A phenylalanine, its aromatic ring carried on a helix beside a leucine, is the most distinctive residue of the site considered here on ribonuclease HI from Ferrovum. The site also includes other aromatic side chains, a few hydroxyl groups and charges of both signs. The binder is a nanobody (VHH). All structures and binding outcomes described here come from computation, not measurement.

Target sequence: MTQITFPNNRPIDAYTDGSHNPNTGESDWGVVFVVDGIDVGRAGGKLFGNIDPFRAELHALIGAVRLTPPRSIVTFYTDSLFVVTVYGKRYYDQAPELWNEFLNAVGDKVIRLEWIKGHAENEHNLEADLIARKVAGR

Starting nanobody: QLQLVESGGGLVQAGGSMRLSCAASGSISNDLMGWHRQAPGKQRELVAAIPLGMTFYDDSVKGRFTISRDNTKNTVYLQMNSLKVEDTAVYYCARYDISRDDFAYWGQGTQVTVSS

Predicted structure:
């Protein structure tokens, strides 16, 4: 079990990334947690089955939110414009089972999703992608 | 096989305005559409998007650019006001692919050149 110590009652920034390798068919997820500008922990995992990039990003949200304390305040930073928009509109037509899993894991937490430019323009998002690749053995 | 054709680019003086159009060969009424641009020597970047009736803008263009859609004409527009030399780029219309979680289907692009 990954163990991350979060400072009490401080807002958490979670930089998530889902990844899919079209050459191997492998997918994975990663997250970097930041509190008050400090990297407080990292996590990730391999995803099994036919997991496209959109679903990989949802799995990153699910994995990340499960690691945060009850009643925490969490802002998720993702490079998926579609994921942020779907959450903002509550329009869960695509992958409703994964969205339900996410919302159940949210529970009594207060969350926001924020869109960020991906690639090399955000160091924490790049780090989350690298964690995902390392977990998958890529 | 959706086709996207951009038009409306050209030369304009700084401070001026220009409207780009993106004509689609099929219905785009429920699609996430976007405009990207690529300046010389730079990566292609998202400028504006119109996902599910919401709008998103890059910070560099907020307040100056407006994305809109006319579903009866299968056309997406980019109104560009208060143009700056830094807005010089090839502008591309694109449609989002949900399963790839990224823009895919791209037009050929239209050149916008802003002179001082």
């Amino acid at each position: 079990m990954t163990q991350i110590t979060f400072p009490n009652n401080r807002p958490i920034d979670a930089y998530t990334d889902g990844s899919h390798n079209p050459n191997t068919g492998e997918s994975d997820w990663g997250v970097v947690f930041v509190v008050d500008g400090i990297d407080v922990g990292r996590a990730g995992g391999k995803l099994f089955g036919n997991i496209d990039p959109f679903r990989a990003e949802l799995h990153a949200l699910i994995g990340a939110v499960r690691l945060t304390p009850p009643r925490s305040i969490v802002t998720f930073y993702t490079d998926s414009l579609f994921v942020v928009t779907v959450y903002g509109k509550r329009y869960y037509d695509q992958a409703p089972e994964l969205w339900n899993e996410f919302l159940n894991a949210v529970g009594d937490k207060v969350i926001r999703l924020e869109w960020i430019k991906g690639h090399a323009e955000n160091e924490h998002n790049l780090e989350a992608d690298l964690i995902a690749r390392k977990v998958a053995g890529r | 096989q959706l086709q996207l054709v951009e038009s409306g680019g050209g030369l304009v003086q700084a401070g001026g305005s220009m409207r780009l159009s993106c004509a689609a060969s099929g219905s785009i009424s429920n699609d996430l559409m976007g405009w990207h641009r690529q300046a010389p020597g730079k990566q292609r970047e998202l400028v504006a998007a119109i996902p599910l009736g919401m709008t998103f803008y890059d910070d560099s263009v907020k307040g100056r650019f407006t994305i809109s859609r006319d579903n009866t004409k299968n056309t997406v527009y980019l109104q560009m006001n208060s143009l700056k030399v830094e807005d010089t780029a090839v502008y591309y219309c694109a449609r989002y692919d949900i399963s790839r979680d990224d823009f895919a289907y791209w037009g050929q692009g239209t050149q916008v050149t802003v002179s001082s």

Residues are numbered sequentially along each chain, not by an antibody convention. Each variant is built on and compared with the baseline, the best design up to that point.

## Variant 1: M54N, F56Y, D101N

Combining M54N and F56Y in CDR2 with D101N in CDR3 gives a variant inferior to the starting design by the score. The changes make CDR2 more polar and remove a charge from CDR3. Neither design can be placed reliably on the target, so contacts offer no explanation.

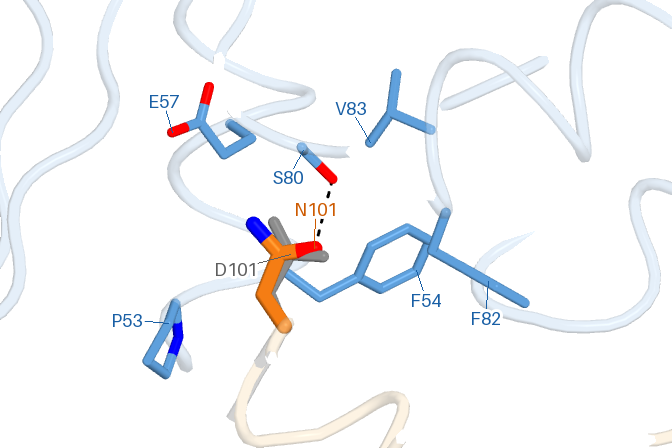
D101N, with the old side chain in gray and the new in orange, near target residues in blue, including P53, F54, E57 and S80. These views use one predicted model apiece and draw its polar contacts as dashes; the description keeps to bonds found in a majority of the models.

## Variant 2: M54W, Y96F

The calculation disfavors M54W in CDR2 paired with Y96F in CDR3. One change introduces a large indole ring and the other removes a hydroxyl. The binding geometry remains uncertain, and their effects cannot be separated.

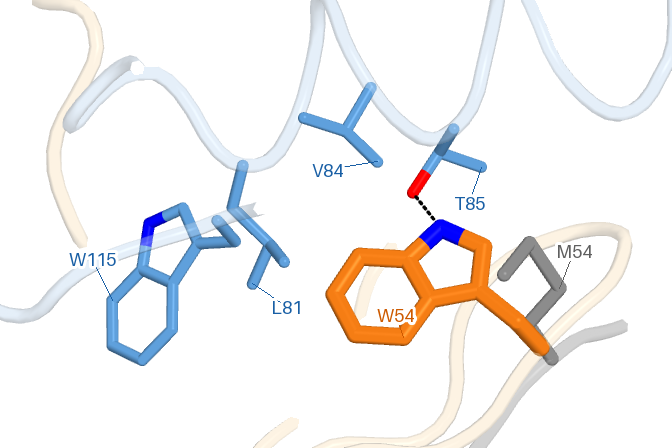
M54W near target L81, V84, T85 and W115, with the old binder superimposed on the new pose.

## Variant 3: A49V

A49V, a single change in CDR2, is predicted to weaken binding. Valine adds branched bulk close to the backbone, but without a dependable pose the cause is unclear. The starting design remains the baseline.

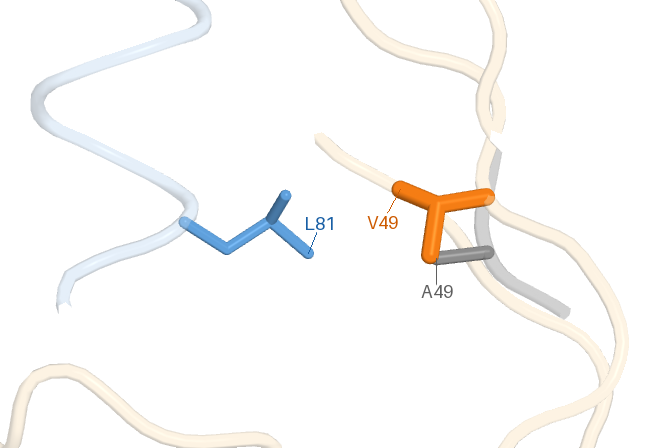
A49V beside target L81.

## Variant 4: P51M, M54W

With P51M and M54W in CDR2, the nanobody is superior by the score, and both changes are carried forward. A credible pose now emerges: binder M51 lies against target F82, T85 and Y91, while binder W54 covers target L81, T85 and K89. A flexible methionine and a broad ring plausibly suit this largely nonpolar surface, and losing proline may free the backbone. Neither change can be credited alone.

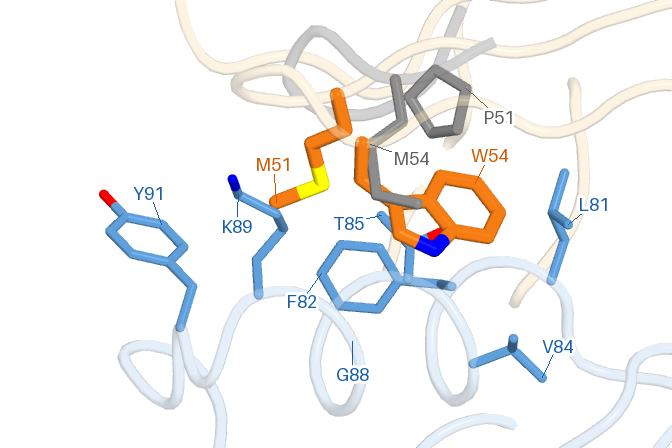
P51M and M54W among target residues including L81, F82, T85, K89 and Y91.

## Variant 5: F56G, D58E, I98P

F56G and D58E in CDR2, together with I98P in CDR3, are strongly disfavored by the calculation. In the baseline, binder F56 rests on target W115, binder D58 forms a salt bridge with target K117, and binder I98 meets target F54, F82 and Q94. The variant has no reliable pose. Deleting a ring, lengthening the acid and constraining CDR3 with proline could each contribute.

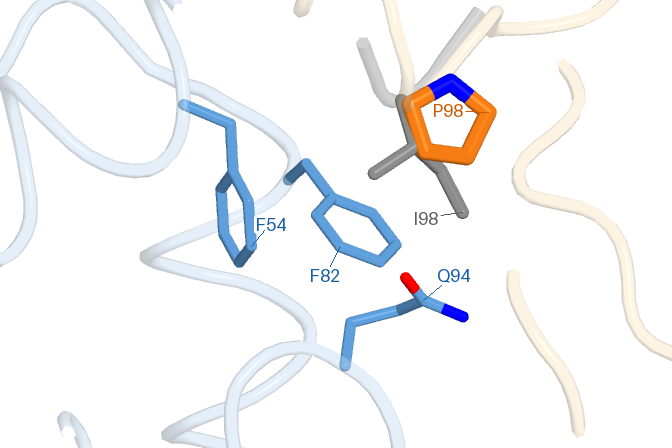
I98P near target F54, F82 and Q94, with the variant superimposed on the earlier design's pose.

## Variant 6: W54G

W54G in CDR2 leaves predicted binding essentially unchanged, and the baseline keeps its tryptophan. Glycine gives up the packing against target L81 and T85 and only grazes K89, while binder L46 also loses target L81. The contacts do not explain why this costs so little, but the tryptophan apparently adds little net benefit in this background.

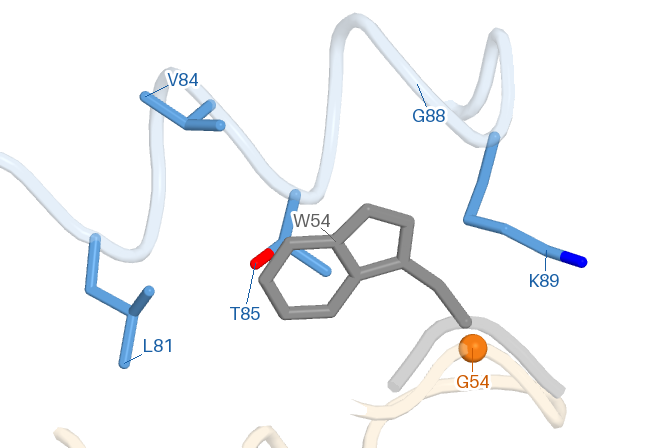
W54G with target L81, V84, T85, G88 and K89.

## Variant 7: D58Q, Y96L, S99H

The variant carrying D58Q in CDR2 with Y96L and S99H in CDR3 is inferior by the score. Neutral Q58 loses the salt bridge to target K117 and finds no lasting partner. Binder L96 still meets target F82, binder H99 forms a hydrogen bond to target D52 where serine made only glancing contact, and binder L32 gains target T85. The lost charge pair, or the lost ring at binder position 96, may outweigh these gains.

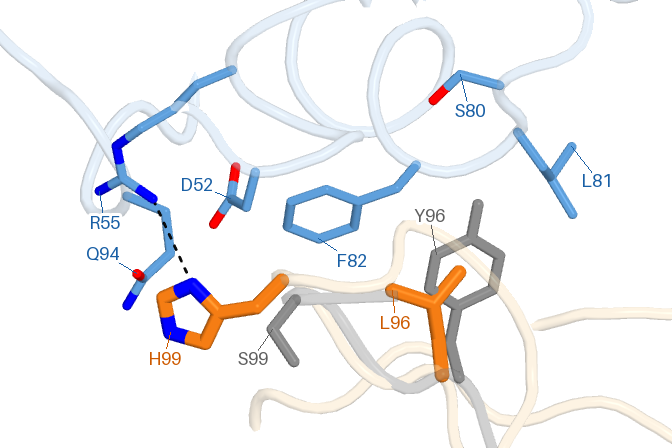
S99H and Y96L among target residues including D52, L81, F82 and Q94.

## Variant 8: L32I

In CDR1, L32I is predicted to weaken binding greatly. The leucine sits against target L81 and F82, whereas with isoleucine the complex can no longer be modelled with confidence. Since the two residues are isomers, shape is the likely cause: branching at the beta carbon may fit poorly here or disturb the loop.

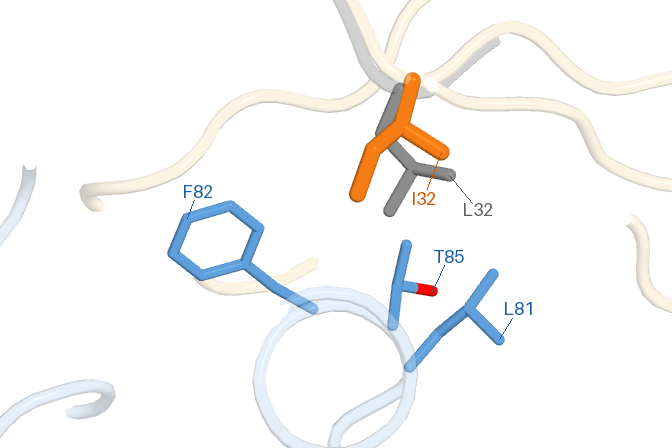
L32I beside target L81, F82 and T85.

## Variant 9: M51E, R100F

M51E in CDR2 and R100F in CDR3 are jointly disfavored by the calculation. The glutamate gains a hydrogen bond to target T85 and a salt bridge with K89, but abandons methionine's packing against F82 and Y91. Binder residue 100 only brushes target P53 in either form. The new polar contacts may not repay the lost packing and the cost of stripping water from a carboxylate.

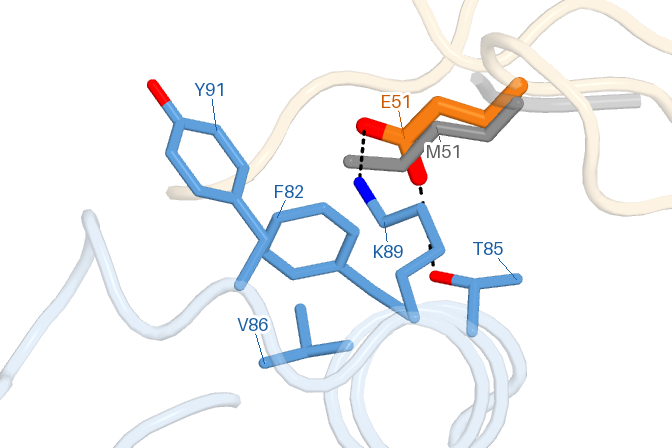
M51E with target F82, T85, V86, K89 and Y91.

## Variant 10: N30S, D101N, F103N

By the score, N30S in CDR1 combined with D101N and F103N in CDR3 is far inferior to the baseline. Binder N30 scarcely reaches target Y91, but binder D101 lies against target P53, F54 and S80, hydrogen-bonding to the last, and binder F103 contacts target L81. No dependable pose survives the changes. The CDR3 pair is the likelier cause, since it alters more substantial contacts.

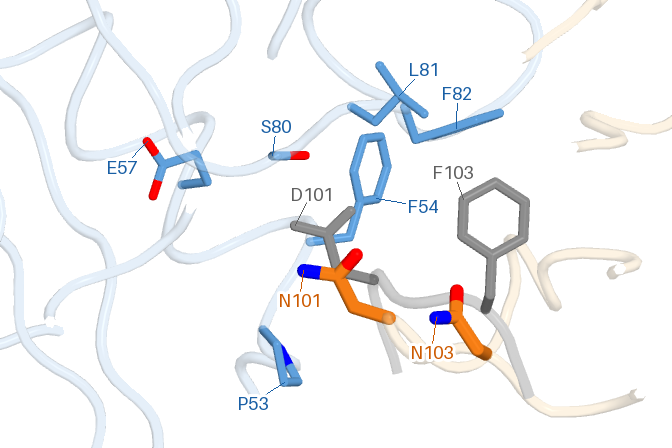
D101N and F103N near target P53, F54, S80 and L81, with the variant overlaid on the earlier design's pose.

## Variant 11: L52E, W54L

Together, the CDR2 changes L52E and W54L are predicted to weaken binding. Binder L52 rests against target Y91, whereas glutamate only skims Y91 and K89. Binder L54 keeps target T85 and K89 and exchanges L81 for G88. Because glycine is tolerated at binder position 54 in this baseline, the lost packing at position 52 is the more probable cause, although it is not isolated.

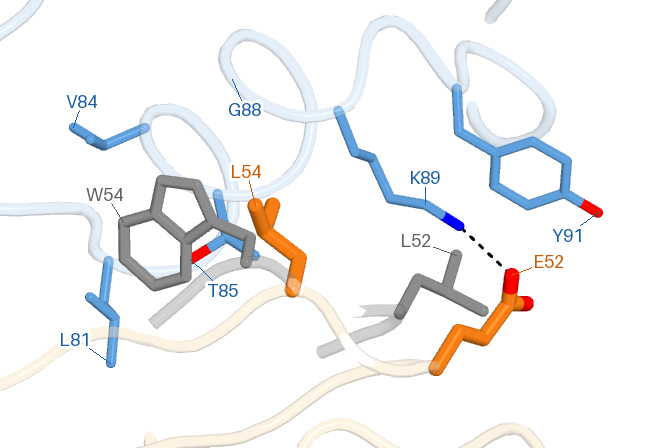
L52E and W54L among target residues including L81, T85, G88, K89 and Y91.

## Variant 12: A49Y

The calculation favors A49Y in CDR2, which joins the baseline. Alanine hardly reaches target L81, while tyrosine lies against L81 and T85 and hydrogen-bonds to T85. Nearby, binder W54 shifts from target L81 to Y91, binder Y96 gains target L81, and binder S99 settles against target D52. Tyrosine probably suits this leucine and threonine pair by offering both a ring and a hydroxyl, with a reach that valine lacks.

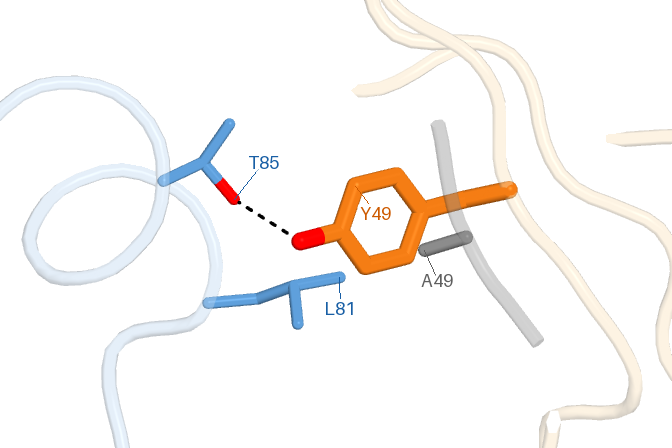
A49Y beside target L81 and T85.

## Variant 13: W54L

Made alone on the new baseline, W54L is strongly disfavored by the calculation. Leucine retains target T85 and K89 but loses Y91. Binder S99 also leaves target D52, and a new hydrogen bond from the backbone of binder L52 to target K89 evidently does not compensate. Given the earlier tolerance of glycine, the tryptophan may matter mainly once binder Y49 is present and the indole meets target Y91.

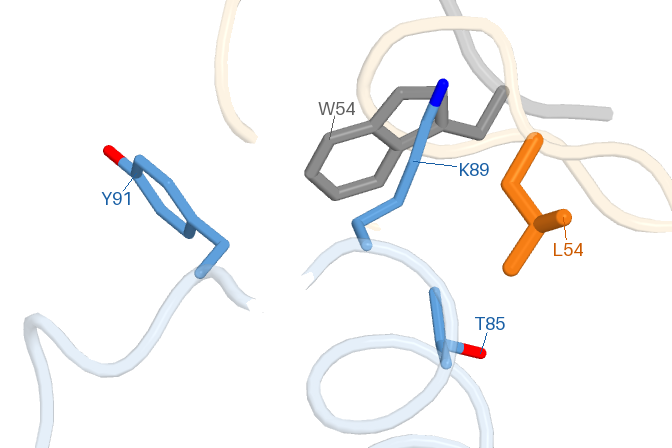
W54L with target T85, K89 and Y91.

## Variant 14: Y49T, I98W

Y49T in CDR2 with I98W in CDR3 is predicted to weaken binding sharply. Threonine loses the packing and hydrogen bond at target T85 and only grazes L81. Binder L46 and Y96 also lose target L81, and binder W54 loses target Y91. Binder W98 meets the same target residues as isoleucine, so its bulk brings no new partner. Removing the tyrosine probably explains part of the loss, and crowding in CDR3 may add to it.

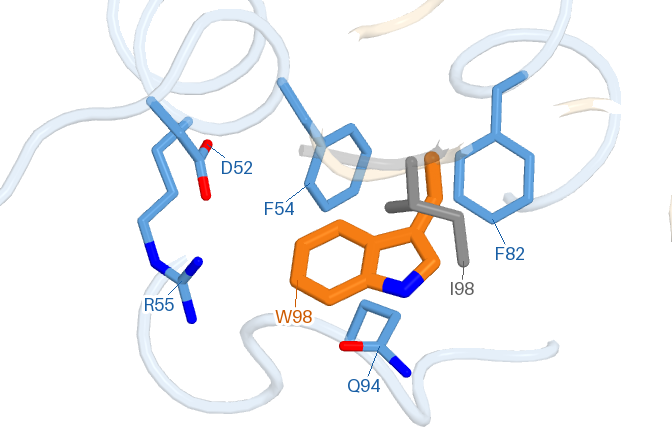
I98W with target D52, F54, R55, F82 and Q94.

## Variant 15: L32M, Y96F, I98V

L32M in CDR1, with Y96F and I98V in CDR3, yields a variant superior by the score, and all three changes are retained. Binder M32 keeps target F82 and extends to T85, perhaps because an unbranched chain adapts where isoleucine cannot. Binder F96 holds target F82 but releases L81, and binder V98 preserves the contacts with target F54, F82 and Q94.

Elsewhere, binder L46 loses target L81 and W115, binder W54 loses target T85, and binder D101 approaches the like charge of target E57. The contacts therefore do not fully explain the gain, and no single change can claim it.

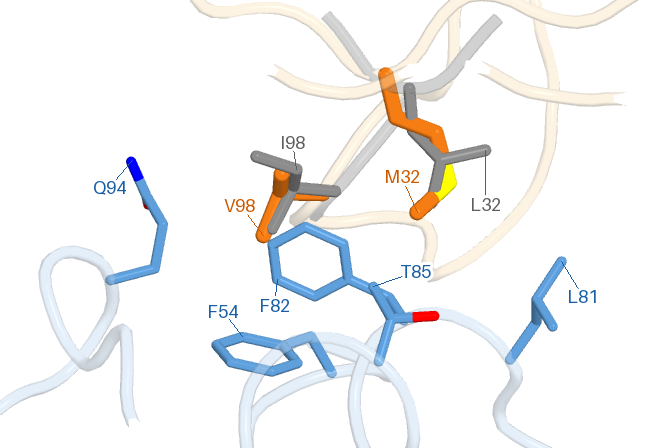
L32M and I98V with target F54, L81, F82, T85 and Q94.

## The resulting design

The best design overall is variant 15, which carries L32M, A49Y, P51M, M54W, Y96F and I98V. It is far superior to the start by the score, and its interface is predicted with moderate confidence.

Final nanobody: QLQLVESGGGLVQAGGSMRLSCAASGSISNDMMGWHRQAPGKQRELVAYIMLGWTFYDDSVKGRFTISRDNTKNTVYLQMNSLKVEDTAVYYCARFDVSRDDFAYWGQGTQVTVSS

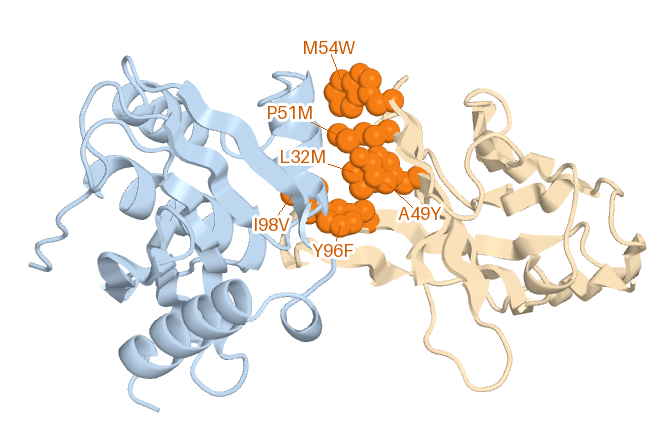
The final complex, with the target in pale blue, the binder in pale orange and side chains that differ from the start as orange spheres.

The predictions favor a binder that surrounds target F82 and its neighbors with well-fitted nonpolar side chains: flexible methionines at binder positions 32 and 51, an aromatic ring at 96 and a compact aliphatic residue at 98. They also favor binder Y49 against target L81 and T85 and, in its presence, binder W54 against target K89 and Y91. Further support, inferred only from combined changes, appears to come from binder L52 on target Y91, binder F56 on target W115, and the binder aspartates D58 and D101, paired with target K117 and S80 respectively.

The clearest changes to avoid in the binder are isoleucine at 32 and, once Y49 is present, leucine at 54. The calculation also disfavors combinations that put glutamate at 51 or 52, proline or tryptophan at 98, or a neutral amide in place of either aspartate, as well as variants with a short branched residue at 49. On this surface, predicted binding seems to depend on the shape and reach of a side chain as much as on its hydrophobicity.